Q: The target is the bacterial small ribosomal subunit protein uS4: MARNTDPVCKMCRRDQMKLYLKGDRCFGPKCPIDKQKPPPGMHGLRRSKTSEYGIRLREKQKLKRFYGVLEAQFRRYYGLATKAVGNTGEQLLSILERRLDNVVHRLGFAVNRTSARQMVSHGHILVNGVKCDIASMLVKPGDVIKVKTRDSSLKMARDTLAKGTVRIPDFLELTGTQDQPEGRMNRTPTRQDVDERITDIREQLIIEIATR

The starting design is a 67-residue minibinder: SDERYRAVRRYIFRVADDFKVDDDDLRRWLRRLERARGDDRAMDREIDRFQRWARRENPDYGEYFNQ

The two are predicted to dock like this:
């Protein structure tokens, strides 16, 4: 190999490489490849490893972009997910669905998560009667989410609700009217409750690199 | 009102739990809230102050989806 092996080494190597085969000898610069040679292995392994990591990283970034979460918050939610009962990947998704900005969007009070986040940060949202401007606050079962009755807050929610095309997920319930937009979280979300636009996310791949 | 006081108190505990607020800080905020008990405007001001403090102590509170 790098040091060579014997006759047999040729063959192992091809696959392990050039195989090496004599006549020519092989393994000098032209054969650094027996088993240690790149196995295709060595190159393939390294490429494969890089490709596998890259796939996992892209999946993680997809999840972060979808929910609008940066690395520090992602790591916090990952930590909470590892401590929760059940599958860590499913728990991570459940936690992300519990974010106040996500809940505001999924209740139909804002057309997207960016608008929902702005609605929260501008003080338009009450959680159990208390103004909450923390988009990353985690909503719990029993919480009531209400849009303040100020004209601007109400108009944003009313316009979205009037479209009437958004399906409210089962873990949430719309309990108010267009004039008094209000919703409630009835239970902790499960994997089936994940927004259909990202339900194909491969959370297990994400967990595999979060443990590094 | 007392109902509002209890709601705000629960809110402060939840934020403190979510963000691992130090016990001394938590006690300070609870004392400020207690002094405002019975005065809804004063309690609203304490909520605003608490939220600004929490946002400053936790820069990721309002983190934006990249860019």

Where does it sit?

A: Every structure and binding outcome here comes from computation, not experiment. Binder helices 1 and 3 lie against the target stretch from G129 to K140, which offers the hydrophobic side chains of V130, I134 and M137, accessible backbone, and charges at K131 and D133, with D143 nearby. The binder's C-terminal loop reaches toward target G68 and R117.

Q: The first trial is R14->Q, in helix 1. The arginine forms a salt bridge with target D143, hydrogen bonds to the L138 backbone, and rests against M137 and the like-charged K140. Is the substitution enhancing, neutral or detrimental for affinity?

A: Detrimental, by prediction. The variant cannot be placed reliably on the target. Glutamine is shorter and uncharged, so losing the salt bridge probably outweighs any relief from repulsion by target K140.

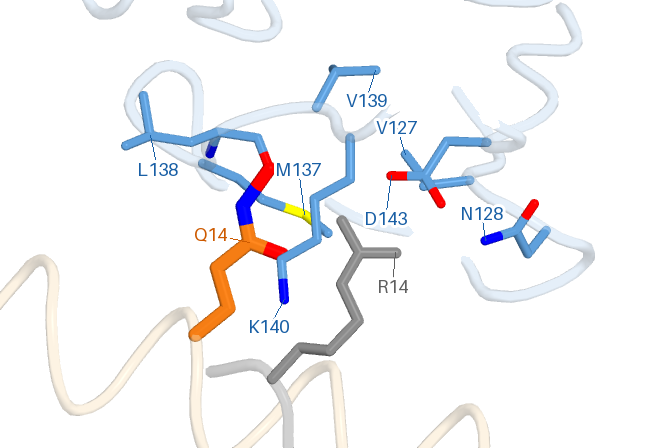
R14->Q is shown with the old side chain in gray, the new one in orange, and target residues including M137, L138, K140 and D143 in blue. Dashes in these pictures mark polar contacts in a single prediction; the description keeps to bonds found in a majority of the models.

Q: R14->I replaces the same arginine, with its links to target D143 and L138. Does this variant gain or lose affinity?

A: It is predicted to lose affinity, and again no dependable pose emerges. Isoleucine offers hydrophobic surface but no charge or side-chain hydrogen bonds, which suggests that arginine's reach and charged tip matter here.

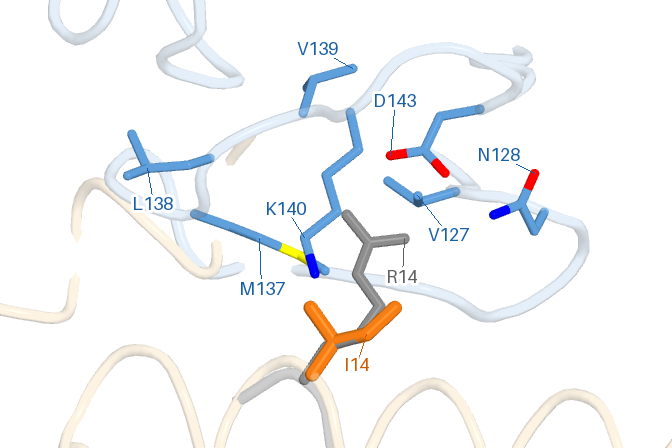
R14->I is overlaid on the earlier pose, beside target M137, L138, K140 and D143.

Q: D18->Q changes a helix 1 aspartate whose backbone hydrogen bonds to target R76. Would you expect it to destabilise the complex?

A: No, the complex is predicted to be greatly stabilised, and this becomes the parent sequence for the next substitution. Q18 hydrogen bonds to the backbone of target S136 and L138 and lies against M137 and L138, although binder F19 loses contact with target R76. The longer, neutral amide can donate hydrogen bonds, as aspartate cannot, and probably suits this stretch of backbone better.

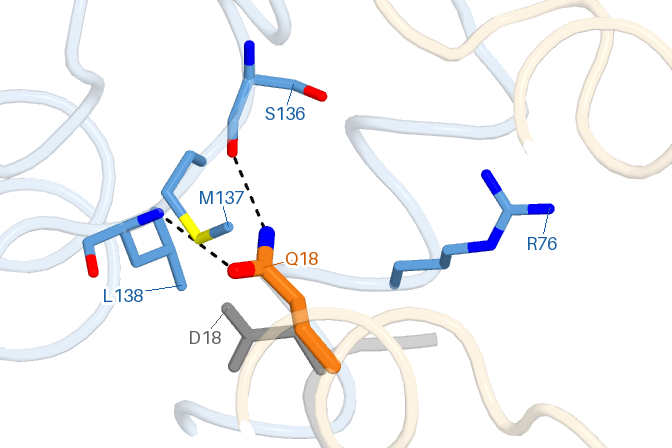
D18->Q is shown with target R76, S136, M137 and L138.

Q: Y64->Q and Q67->Y come together in the binder's loop. In the parent sequence, Y64 only grazes target L70, and Q67 has no lasting contact. How would you characterise the outcome?

A: Severely impaired binding is predicted. Q64 just brushes target L70 and R117, while Y67 finds no steady partner. These marginal contacts do not explain the drop, and neither substitution can be singled out.

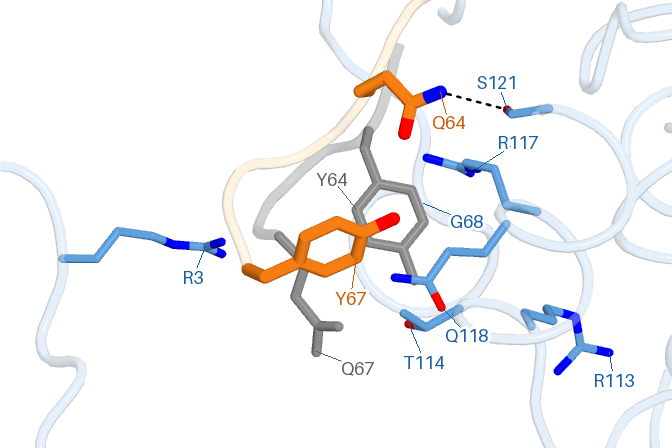
Y64->Q and Q67->Y are shown with target residues including G68, R117 and Q118.

Q: D60->H is also in the loop. The aspartate forms a salt bridge with target R76, and both touches target Q73 and makes a backbone hydrogen bond to it. How do you classify the effect?

A: Strongly detrimental to predicted affinity, with no trustworthy placement of the binder. Histidine removes the negative charge facing target R76, which plausibly helps anchor the loop.

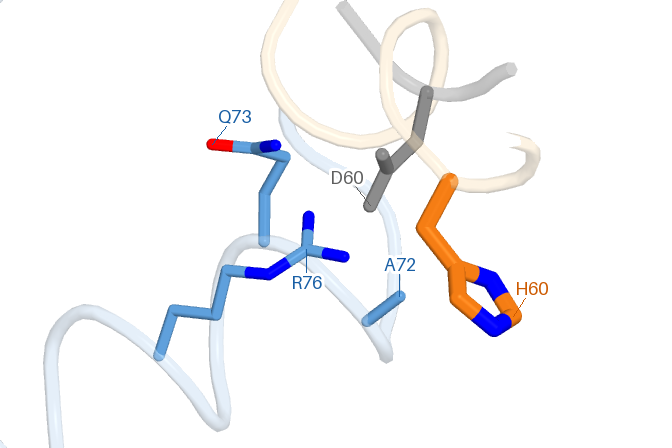
D60->H is overlaid on the earlier pose, beside target A72, Q73 and R76.

Q: G62->E is paired with F65->Y. In the binder's loop, G62 has no consistent contact, while F65 lies against target R65, G68 and L70. Is affinity gained or lost?

A: A large loss is predicted, and the pose is uncertain. Replacing glycine may restrict the loop's shape, or the added hydroxyl may fit poorly, but this trial cannot separate the two.

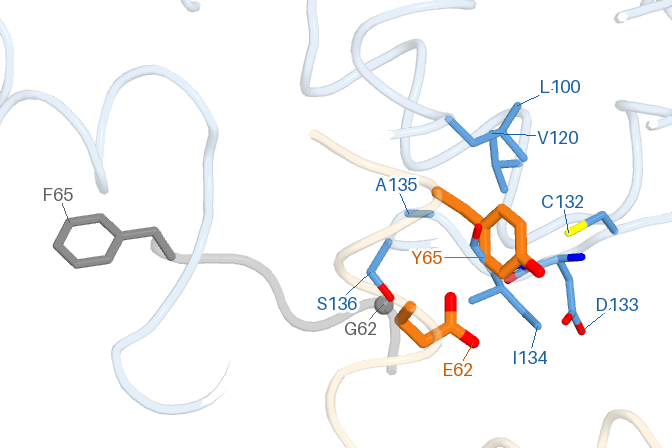
G62->E and F65->Y are overlaid on the earlier pose, with target residues including D133, I134 and S136.

Q: G62->W and E63->Q change that same glycine and its neighbour, which skims target G68, L70, R99 and R117. Would you expect a less stable complex?

A: Yes, it is predicted to be much less stable, with no reliable pose. Both variants lacking G62 fare badly, hinting that the loop needs its flexibility. Each carries another substitution, however, so the glycine's role remains unproven.

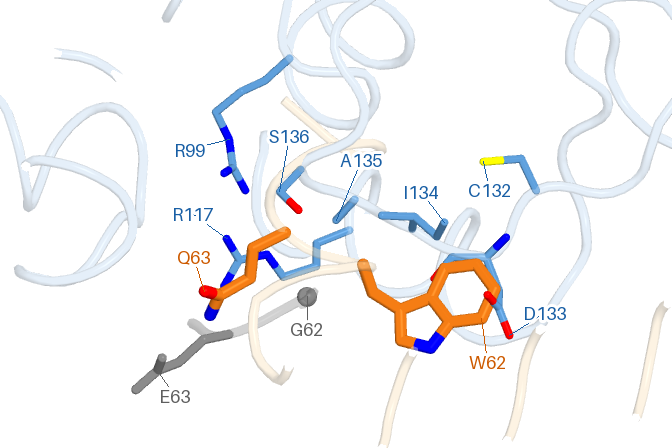
G62->W and E63->Q are overlaid on the earlier pose, with target residues including R99, R117 and I134.

Q: F65->H replaces the ring resting on target R65, G68 and L70. Characterise the binding outcome.

A: Essentially unchanged binding is predicted, and the parent sequence stays. H65 holds no steady contact, so the phenylalanine's packing seems to contribute little.

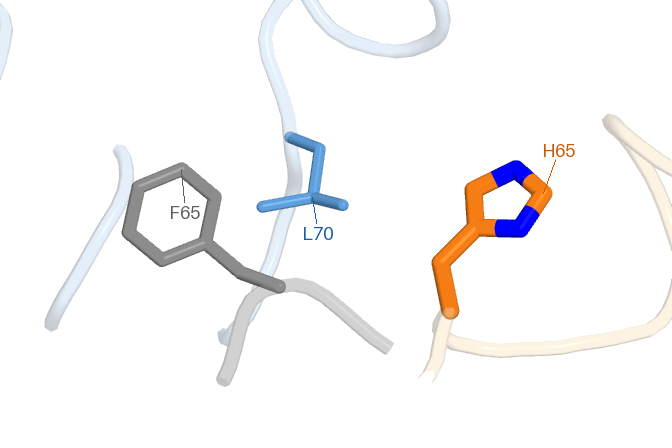
F65->H is shown near target L70, with the old binder overlaid on the new pose.

Q: F65->Y, on its own, adds a hydroxyl to that same ring. Enhancing, neutral or detrimental?

A: Strongly detrimental in the prediction. Y65 keeps no stable contact, and the binder shifts on the target. Histidine sheds the same packing harmlessly, so the shift may be what matters, though the contacts do not reveal its cause. This substitution could be enough to account for the earlier result with G62->E.

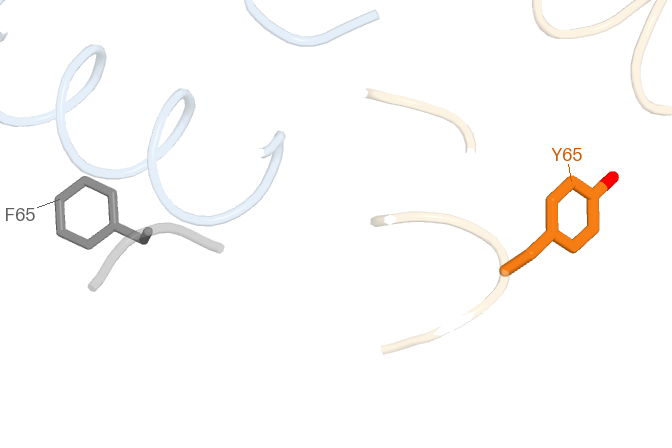
F65->Y is shown with the old binder overlaid on the new pose and no target residue near enough to draw.

Q: Y61->V changes a loop tyrosine that leans on target I134. Does the variant gain or lose affinity?

A: It gains predicted affinity and becomes the parent sequence. V61 still meets target I134 and makes a backbone hydrogen bond to target S136. Binder Q51 trades its bond to the target K131 backbone for bonds to the backbone and side chain of D133, while binder F65 leaves target L70. A compact hydrophobic residue may let the loop and helix 3 settle more favourably.

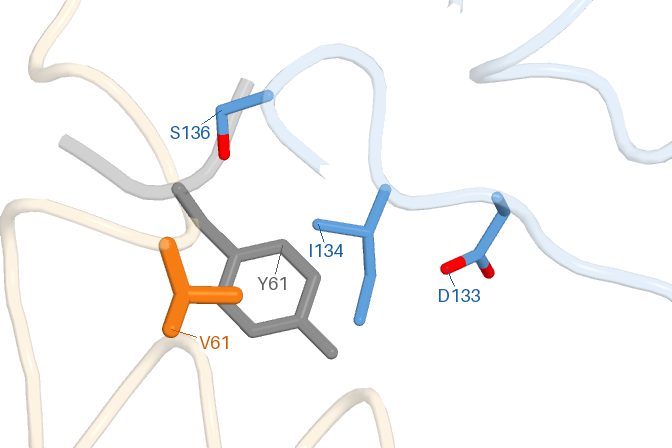
Y61->V is shown with target D133, I134 and S136.

Q: A7->Y and V8->A are in helix 1. A7 lightly touches target N128 and V130, and V8 sits against target V130. Would you expect the pair to destabilise the complex?

A: Yes, a large destabilisation is predicted. Y7 meets target N128 and binder Y11 gains contact with target M137, but A8 scarcely reaches target V130, and binder R4 loses its bond to the target G129 backbone. Either poorer cover of V130 or the new bulk at position 7 could be responsible.

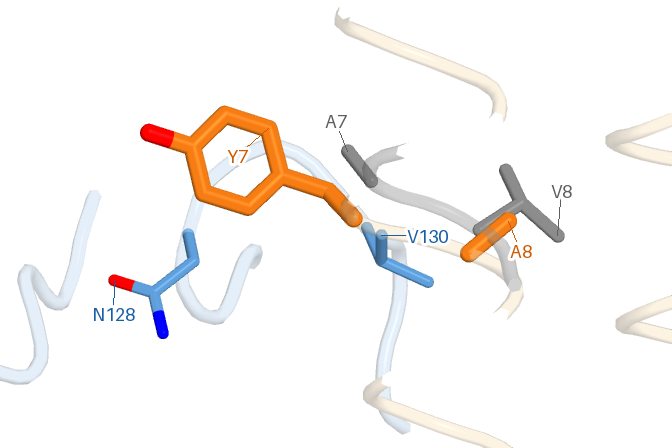
A7->Y and V8->A are shown with target N128 and V130.

Q: R4->Y comes with I47->V. R4, in helix 1, hydrogen bonds to the target G129 backbone, and I47, in helix 3, rests on target V130. What is the binding outcome?

A: Improved binding is predicted, and both substitutions enter the parent sequence. Y4 only grazes target G129 and V130, while V47 keeps the packing against V130. The arginine's hydrogen bond appears dispensable, but the contacts neither explain the gain nor show which substitution supplies it.

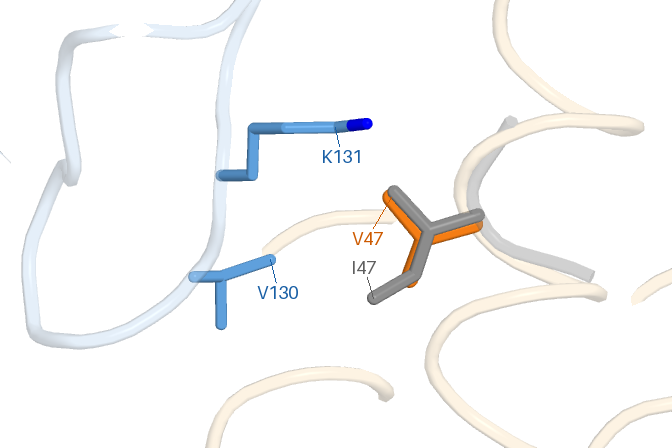
I47->V is shown with target V130 and K131.

Q: Next are R55->N and Q67->L. R55, in helix 3, lies against target D133, forming a salt bridge and bonding to its backbone. The binder's terminal Q67 now brushes target Q118. How do you classify this pair?

A: Strongly detrimental to modelled affinity. Neither new residue holds a contact, and the pose moves. Binder V15 leaves target M137, and binder Q51 and D60 lose hydrogen bonds to target D133 and Q73, respectively. Losing the arginine's grip is the likelier cause, since asparagine is short and neutral, but it is not tested alone.

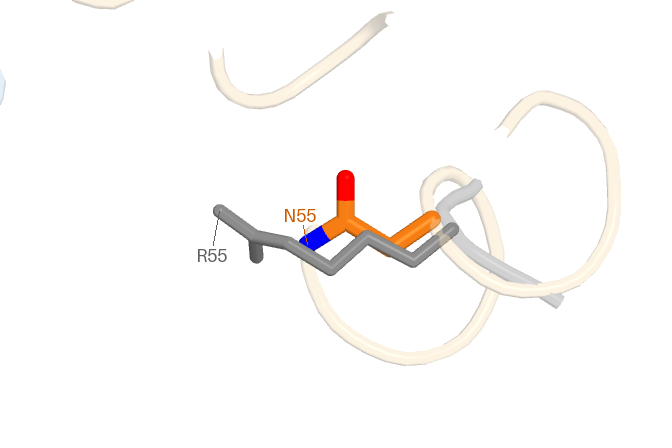
R55->N is shown with the old binder overlaid on the new pose and no target residue within drawing range.

Q: E63->A trims a loop glutamate that now lies against target R117. Is affinity gained or lost?

A: Neither; predicted affinity is about the same, and the parent sequence is kept. A63 has no persistent contact, suggesting that the glutamate adds little despite neighbouring an opposite charge.

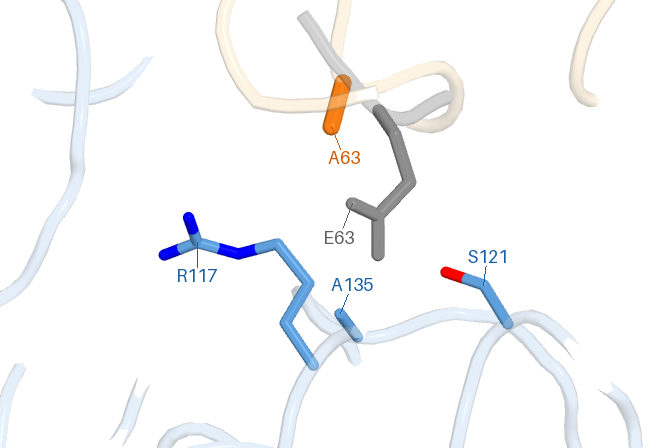
E63->A is shown with target R117, S121 and A135.

Q: F65->Q replaces the loop phenylalanine, which at this point rests on target G68, V69, L70 and R117. Would you expect destabilisation?

A: No, computed stability stays roughly level, and the parent sequence stands. Q65 merely skims target L70, and binder D60 loses its packing against target Q73. As with histidine, the phenyl ring looks replaceable, so the tyrosine penalty seems particular to that residue.

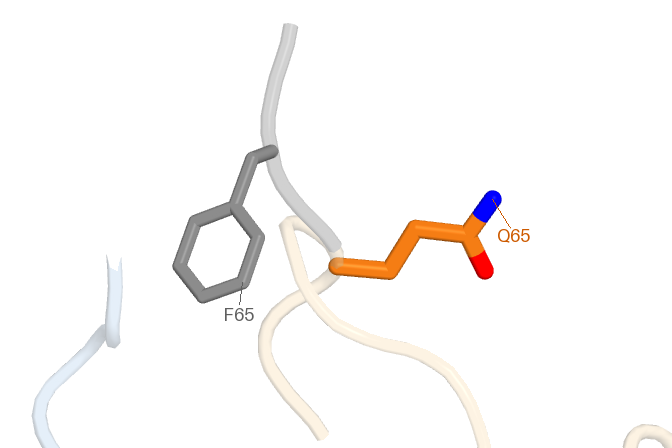
F65->Q is shown with the old binder overlaid on the new pose and no target residue close enough to appear.

Q: V15->I enlarges a helix 1 valine that touches target I134 and M137. How would you characterise the result?

A: Predicted binding is about unchanged, so the substitution is not carried forward. I15 keeps the same partners. Binder Y11 gains contact with target M137, while binder D60 loses a backbone hydrogen bond to target S136. The extra carbon apparently fits without adding much.

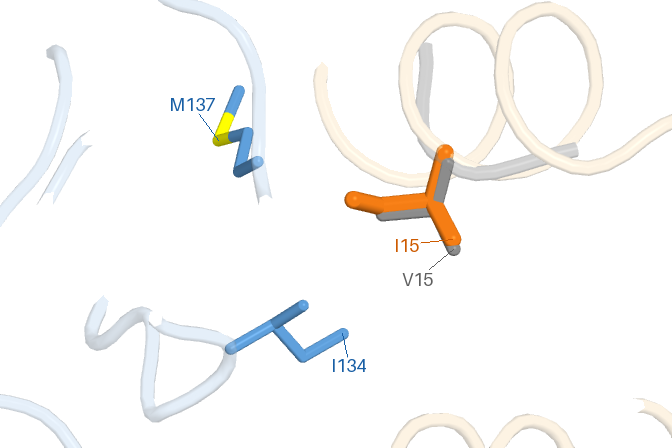
V15->I is shown with target I134 and M137.

Q: Which design ranks best overall?

A: The one carrying R4->Y, D18->Q, I47->V and Y61->V. It ranks far above the start, and its interface is confidently predicted: SDEYYRAVRRYIFRVADQFKVDDDDLRRWLRRLERARGDDRAMDREVDRFQRWARRENPDVGEYFNQ

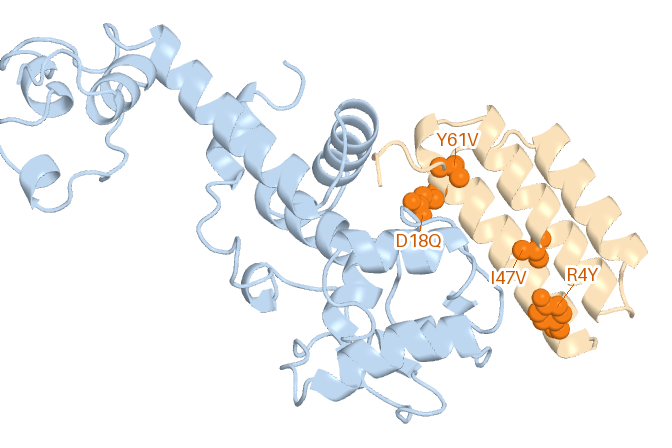
The whole final complex is shown with the target in pale blue, the binder in pale orange, and side chains that differ from the start as orange spheres.

Q: What does this target want from a binder?

A: The predictions favour hydrophobic cover bordered by well-placed polar groups. Binder V8, Y11 and V47 cover target V130, while binder V15, F19 and V61 gather on target I134. Valine does better than tyrosine at 61, and either valine or isoleucine serves at 15.

Among polar residues, they favour glutamine at 18, bonding to the target backbone at S136 and L138, and arginine at 14, pairing with target D143. They also favour aspartate at 60 for target R76 and, probably, arginine at 55 for target D133. Binder Q51 and D48 engage target D133 and K131, respectively, though neither is varied.

The predictions argue against removing the charges at 14 and 60, and against tyrosine at 65. Paired trials add caution about replacing binder R55, G62, Y64 or Q67, or combining a bulky residue at 7 with a smaller one at 8. Alanine at 63 and histidine or glutamine at 65 are tolerated but bring no predicted gain.